The starting design was a nanobody of 120 residues, directed against a ribosome-associated protein from Oscillospiraceae. Binding effects were inferred from computed models of the complex, so neither structures nor outcomes were measured. Residues are numbered sequentially along each chain, rather than by an antibody scheme.

Target sequence: MQKIKVPIRTEYIKMDSLLKFAGVADTGGMAKEIIEQGEVTLDGETVVQRGKKVRPGMTVQVGLDVLIEVTSA

Starting nanobody: QVQLQESGGGLVQAGGSLRLSCAASGSTSDIFLMGWYRQAPGKQRELVAAILSDGTTLYANSVKGRFTISRDNAANTVYLQMNSLKPEDTAVYYCNVRRAYDPENEDGYWGQGTQVTVSS

Predicted starting complex, target first:
Amino acid sequence: MQKIKVPIRTEYIKMDSLLKFAGVADTGGMAKEIIEQGEVTLDGETVVQRGKKVRPGMTVQVGLDVLIEVTSA
Amino acid sequence: QVQLQESGGGLVQAGGSLRLSCAASGSTSDIFLMGWYRQAPGKQRELVAAILSDGTTLYANSVKGRFTISRDNAANTVYLQMNSLKPEDTAVYYCNVRRAYDPENEDGYWGQGTQVTVSS
């Protein structure tokens, strides 16, 4: 499991933007597909909405391979 | 306001090595990610390797075991050591630096690119 800390200056980052920004998805289309296929959890609960807001302190898991911890910059 | 200076590209025979460098200057105190993308003619730009501020590395599957990314935090400089080069590695390599997330700089800062050409 690869762990990635992603600092944001905003109140939130949208889920699809997060996957792109963290380098998990190369494109918005790839991010959308990953999310809509149910590969993503937010604080342990499956999320399929590409626009789901992710805030500092939350944890996003992508499949079995990647864990993203969002932090305040 | 991050400026990037790339160097190290060129022409090399298959099996050879090159080392790319990218030095960041300006507003560098909150850099989250430094890395390299590449784009071959007619193909989409793809991530090659990235190194995060905590030392975590990311590699494309196609370069694992052949390429090594490293950074000098004091110099804000990232290096890509490319060994066992193949003609398929031929592309323009772009340095990318991402600061803490901000919607106005979502894609971060990009270098001008350096050509890597691997001949058979």
């Amino acid at each position: 499991m690869q762990k990635i800390k992603v600092p944001i200056r905003t109140e939130y980052i949208k889920m699809d933007s997060l996957l792109k920004f963290a380098g998990v998805a190369d494109t918005g289309g790839m991010a959308k597909e990953i999310i809509e296929q149910g590969e993503v959890t937010l604080d342990g609960e499956t999320v399929v909405q590409r626009g789901k807001k992710v805030r500092p302190g939350m944890t996003v898991q992508v499949g079995l391979d990647v864990l993203i911890e969002v932090t305040s910059a | 306001q991050v400026q990037l200076q790339e160097s190290g590209g060129g022409l090399v025979q298959a099996g050879g090595s090159l080392r790319l460098s990218c030095a960041a200057s300006g507003s560098t105190s909150d850099i989250f990610l430094m890395g390299w993308y590449r784009q071959a003619p007619g193909k989409q730009r793809e991530l090659v390797a990235a190194i995060l501020s905590d030392g975590t590395t990311l590699y494309a599957n196609s370069v694992k075991g052949r390429f090594t990314i490293s950074r000098d935090n004091a110099a804000n400089t990232v290096y890509l050591q490319m060994n066992s080069l193949k003609p398929e590695d031929t592309a323009v390599y772009y340095c990318n630096v991402r600061r803490a997330y901000d919607p106005e700089n979502e894609d971060g800062y990009w270098g001008q690119g350096t050509q890597v050409t691997v001949s058979s």

The nanobody lay across a strand near the target's N-terminus and an adjacent helix. In CDR1, Phe32 rested against the target's Ile4, Val6, Pro7, Phe21 and Ala22, and Asp30 formed a salt bridge with its Arg9. In CDR2, Leu52 met the target's Ile4, while Thr56 and Thr57 met its Gln2. In CDR3, Arg98 hydrogen-bonded to the backbone of the target's helical Lys20 and Phe21, and Tyr101 paired its backbone with the target's Pro7 and Arg9 while contacting Ile8, Ile13 and Phe21. Each trial mutated the best design so far, termed the template.

For Thr56→Ser with Ala100→Pro, predicted binding was lower. In CDR3, proline kept alanine's contacts with the target's Pro7 and Arg9 and added Ala73. Serine, a methyl group short of threonine, left the target's Gln2 and only grazed Lys3. The target's Ile4 lost the binder's Phe32 but gained Leu58, so the mixed changes gave no clear cause.

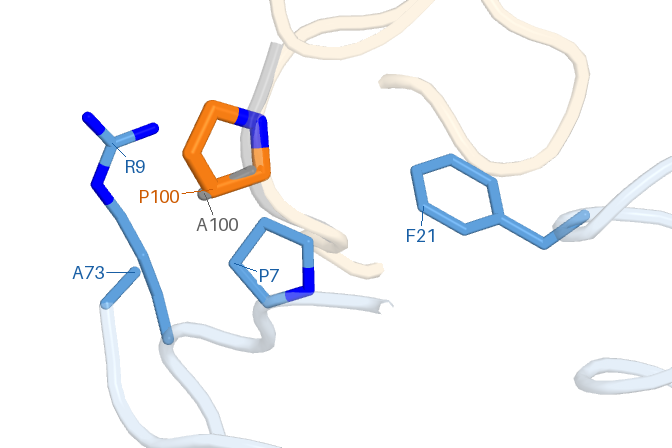
Ala100→Pro beside the target's Pro7, Arg9, Phe21 and Ala73, with the old side chain gray, the new orange and target residues blue. Dashes in these pictures mark polar contacts in a single prediction; the text counts only contacts that most of the models share.

The binder was next changed by Thr56→Ser and Arg98→Lys, with no net effect on predicted binding. Lysine reproduced arginine's hydrogen bonds to the backbone of the target's Lys20 and Phe21, suggesting that either long, cationic donor suited this site. Ser56 only brushed the target's Gln2 and Lys3, while the binder's Leu47 and Leu58 found new contacts. The template stayed unchanged.

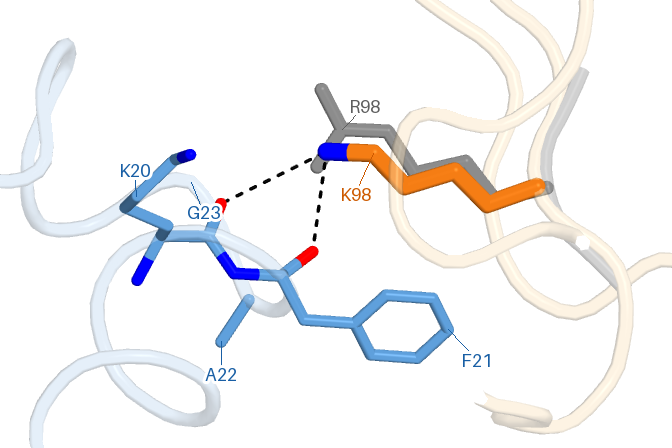
Arg98→Lys with the target's Lys20, Phe21, Ala22 and Gly23.

With Arg98→Lys and Arg99→Ile applied, binding was presumably reduced. Isoleucine removed a positive charge close to the target's Arg9, which might have seemed helpful, but made little contact of its own. Lys98 now bonded to the backbone of the target's Phe21 alone, and Thr56 left its Gln2. Since lysine had just been tolerated, position 99 was the likelier cause.

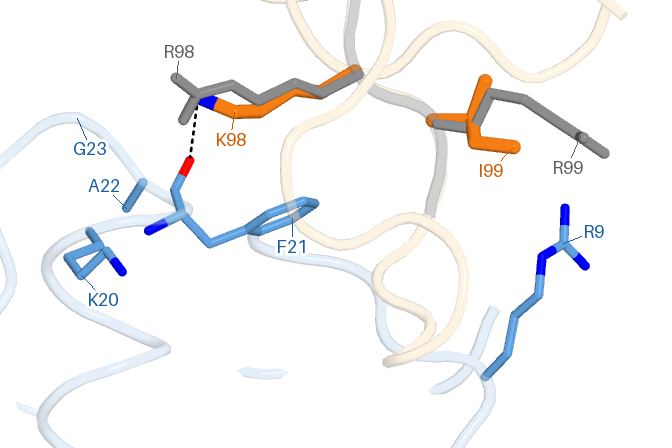
Arg98→Lys and Arg99→Ile near the target's Arg9, Lys20 and Phe21.

Versus the template, the Phe32→Val, Tyr101→Trp variant was probably a far weaker binder, and the complex could not be modelled reliably. Both original rings had lain against the target's hydrophobic patch around Phe21. Valine may have left a gap, or tryptophan may have been too bulky, but the two effects could not be separated.

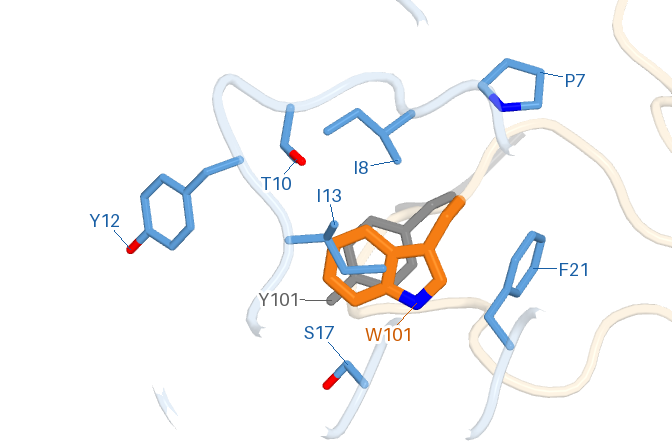
Tyr101→Trp among target residues including Pro7, Ile8, Ile13 and Phe21.

The Leu52→Met, Tyr101→Met variant, set against the template, was predicted to be a weaker binder. Met52 still met the target's Ile4, but Met101 contacted only Arg9, giving up tyrosine's backbone pairing and hydrophobic contacts. The nanobody shifted, gaining contacts with the target's Ala22, Gly23 and Asp26 while losing the Asp30 salt bridge.

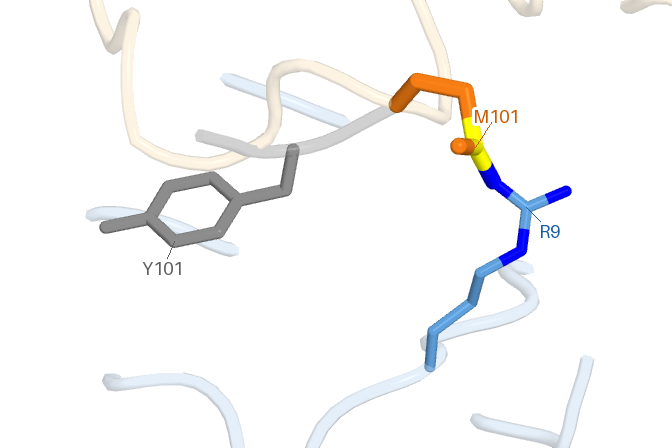
Tyr101→Met beside the target's Arg9, with the old binder laid onto the new pose.

For Tyr101→Met with Glu106→Asp, computed binding was lower. Asp106 exchanged glutamate's hydrogen bond to the target's Ser17 for a salt bridge with Lys20, while Met101 scarcely reached Arg9. The nanobody shifted with the same gains and losses elsewhere as before. This recurrence implicated the shared methionine, whose flexible chain apparently could not anchor CDR3 as the ring had.

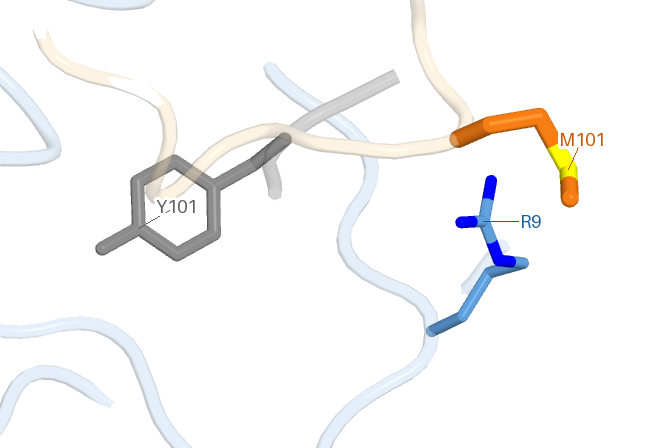
Tyr101→Met and the target's Arg9, with the old binder superimposed on the new pose.

The binder was then changed by Arg98→Glu and Ala100→Ser, and severe impairment was predicted, with no dependable placement on the target. Glutamate cannot donate the hydrogen bonds that arginine had made, and its charge would be expected to repel the backbone carbonyls at the end of the target's helix. Serine also added a polar group where alanine had met the target's Pro7.

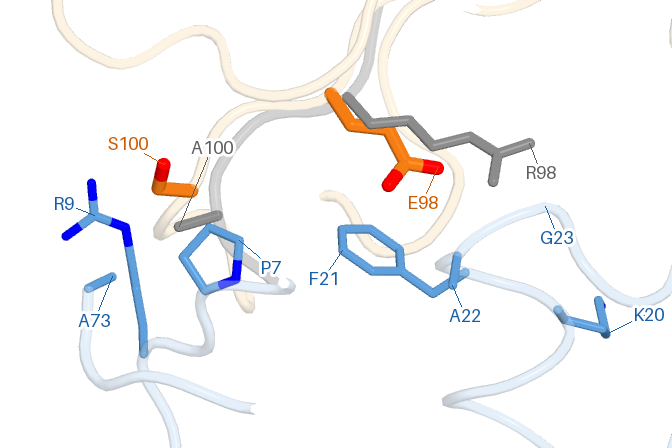
Arg98→Glu and Ala100→Ser near the target's Pro7, Arg9, Lys20 and Phe21, with the variant laid onto the earlier design's pose.

With Arg98→Ser and Arg99→Lys applied, binding was presumably much reduced, and again the pose was uncertain. Lys99 preserved the positive charge, whereas Ser98 was probably too short to reach the backbone of the target's Lys20 and Phe21. This fitted a need for a long donor at position 98, although neither mutation was isolated.

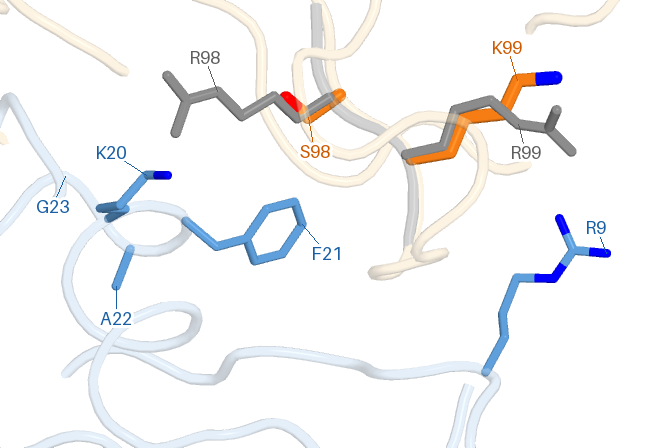
Arg98→Ser and Arg99→Lys near the target's Arg9, Lys20 and Phe21.

Versus the template, the Leu52→Val, Pro103→Thr variant was probably the stronger binder, and it became the new template. The smaller valine still met the target's Ile4, while threonine touched Thr10 more lightly than proline had. The framework residue Leu47 gained contact with the target's Gly23 and a backbone hydrogen bond to Asp26, although the binder's Glu46 also approached that like charge. The benefit may therefore have come from a subtle reseating.

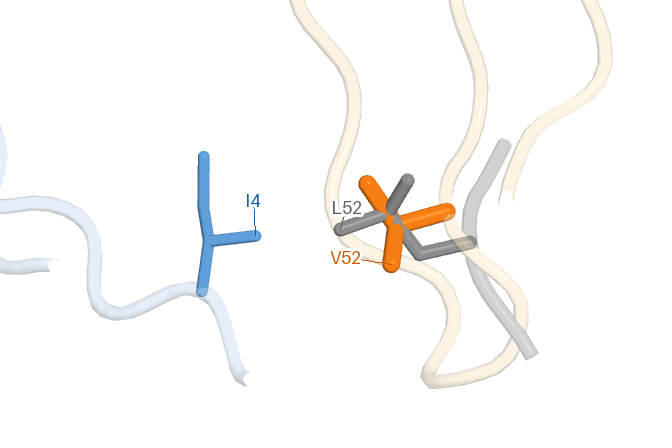
Leu52→Val beside the target's Ile4.

The Leu33→Trp, Arg98→Lys variant, set against this template, was predicted to be a stronger binder, and both mutations were carried forward. In CDR1, leucine had only skimmed the target's Phe21 and Ala22, whereas the broad indole lay against Ala22 and Gly23, small residues that leave room for a ring. Lys98 kept arginine's contacts, making tryptophan the more plausible contributor. The binder's Phe32 lost the target's Ile4 and Ala22, but Glu46 no longer sat close to the target's Asp26.

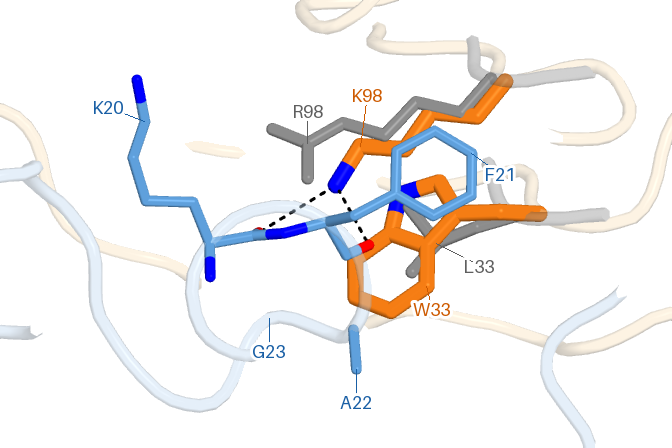
Leu33→Trp and Arg98→Lys with the target's Lys20, Phe21, Ala22 and Gly23.

For Asp30→Trp, Arg99→Met and Ala100→Leu together, predicted binding was far lower. Tryptophan gave up the salt bridge to the target's Arg9 without finding a stable contact, and methionine only brushed Phe21. Leucine reached the target's Ala73, but neighbouring Tyr101 lost its backbone bond to Pro7, and CDR2 lost contacts with Gln2. The added hydrophobic bulk apparently did not replace these polar interactions.

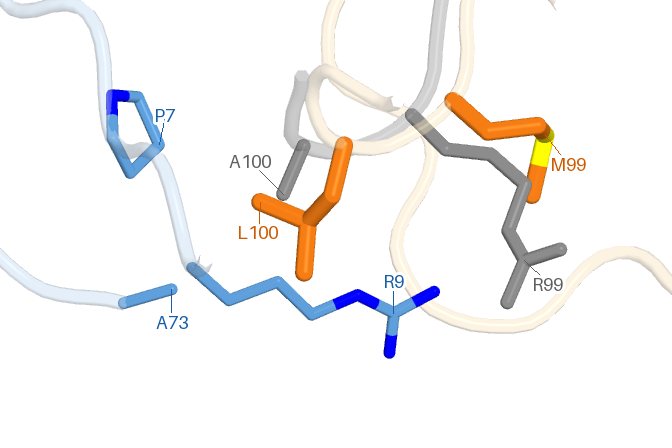
Arg99→Met and Ala100→Leu near the target's Pro7, Arg9 and Ala73.

The binder was changed by Thr56→Ser and Arg99→Asp, and the expected result was severe impairment, with no reliable pose. Aspartate might have been thought to attract the target's Arg9, which arginine had faced with a like charge. Because Ser56 had appeared in a neutral variant, suspicion fell on position 99, where arginine may have supported the loop's shape.

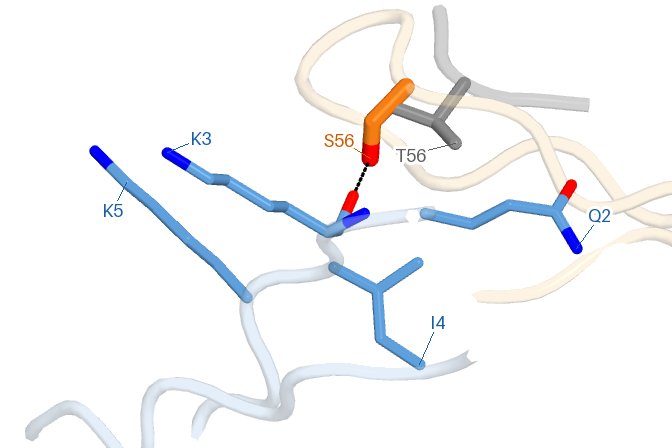
Thr56→Ser beside the target's Gln2, Lys3, Ile4 and Lys5.

With Lys98→Arg and Asp102→Leu applied, binding was presumably much reduced. Arginine made the same contacts as lysine, and Leu102 lay against the target's Arg9, which aspartate had only grazed. The contacts did not explain the loss, though removing a negative charge beside that arginine may have contributed.

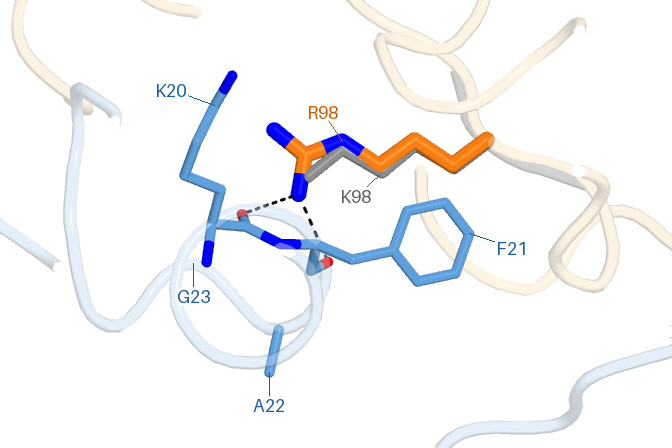
Lys98→Arg with the target's Lys20, Phe21, Ala22 and Gly23.

Versus the template, the Arg99→Gly, Thr103→Tyr variant was probably a far weaker binder. Tyrosine reached well beyond threonine, contacting the target's Ile8, Thr10 and Ile13 and hydrogen-bonding to the backbone of Arg9. Despite this and new bonds elsewhere, the binder lost its Asp30 salt bridge and the contacts of Val52 and Thr56. Glycine, which hardly met the target, may also have made CDR3 too flexible.

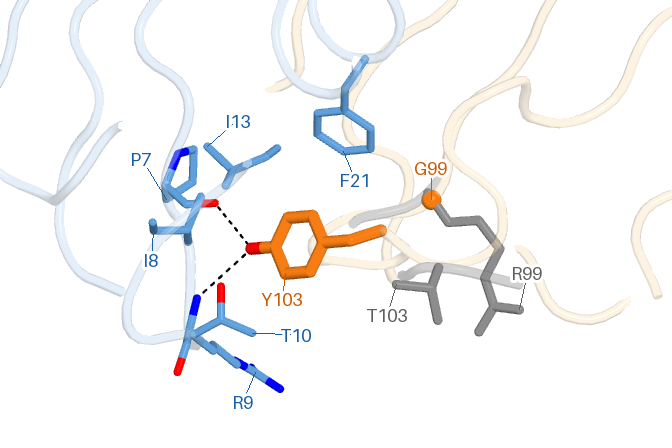
Arg99→Gly and Thr103→Tyr near the target's Ile8, Arg9, Thr10 and Ile13, with the old binder laid onto the new pose.

The Phe32→Tyr, Tyr101→His variant, set against the template, was predicted to be a much weaker binder. Both rings retained nearly all their partners: His101 lost only the target's Thr10, and elsewhere Val52 left its Ile4. Such small changes hardly accounted for the outcome, but both mutations brought greater polarity to a hydrophobic surface, where burying it could be costly.

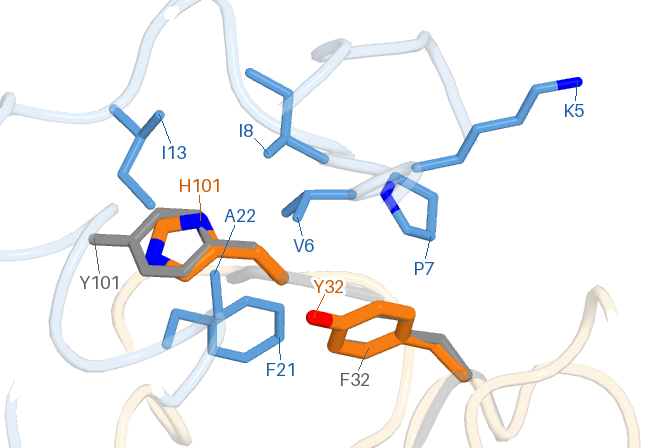
Phe32→Tyr and Tyr101→His among the target's Val6, Pro7, Ile8, Ile13 and Phe21.

For Ser53→Thr, Thr56→Ser and Ala100→Pro together, predicted binding was higher, and all three were retained. Position 53 had no persistent target contact before or after, and Pro100 again added the target's Ala73. Ser56 left the target's Gln2, which exchanged a backbone bond from the binder's Thr57 for one from Tyr59. Leu58 gained the target's Val66 and Leu47 its Gly23, while Trp33 lost Gly23 and Val52 lost Ile4. Since Ser56 with Pro100 had been unfavorable in the starting design, their effect apparently depended on Thr53 or the intervening mutations.

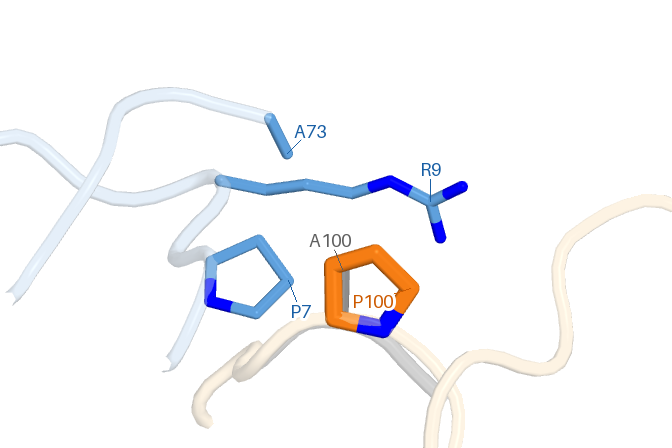
Ala100→Pro beside the target's Pro7, Arg9 and Ala73.

This variant was the best design overall, with a confidently modelled interface and far stronger predicted binding than the start. It carried Leu33→Trp, Leu52→Val, Ser53→Thr, Thr56→Ser, Arg98→Lys, Ala100→Pro and Pro103→Thr.

Final nanobody: QVQLQESGGGLVQAGGSLRLSCAASGSTSDIFWMGWYRQAPGKQRELVAAIVTDGSTLYANSVKGRFTISRDNAANTVYLQMNSLKPEDTAVYYCNVKRPYDTENEDGYWGQGTQVTVSS

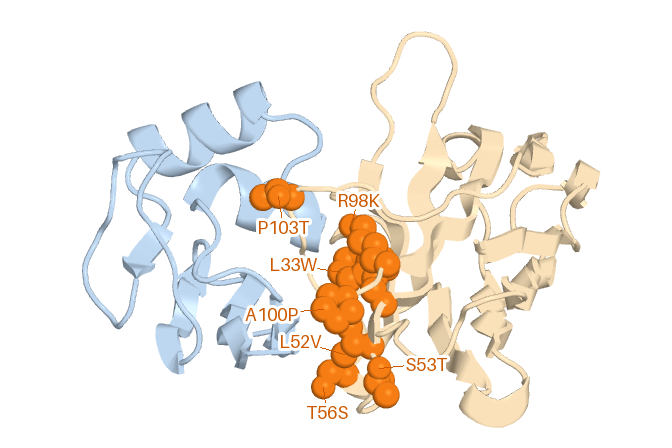
The whole final complex, with the target pale blue, the binder pale orange and side chains that differ from the start as orange spheres.

Taken together, the predictions favored a binder that covered the target's hydrophobic patch, from Val6 and Pro7 to Ile13 and Phe21, with Phe32 and Tyr101, the latter also pairing with the strand backbone. They favored lysine or arginine at position 98 to bond to the end of the target's helix, Asp30 opposite its Arg9, and tryptophan at position 33 against its Ala22. At the margins, Pro100 reached the target's Ala73, and Leu58 and Tyr59 held the region around its Gln2. Although no mutation was tested alone, the predictions argued against short or acidic residues at position 98, against replacing either central ring, and against exchanging Asp30 or Asp102 for hydrophobic residues. They also favored keeping Arg99 despite the nearby like charge, since every variant without it was predicted to bind more weakly.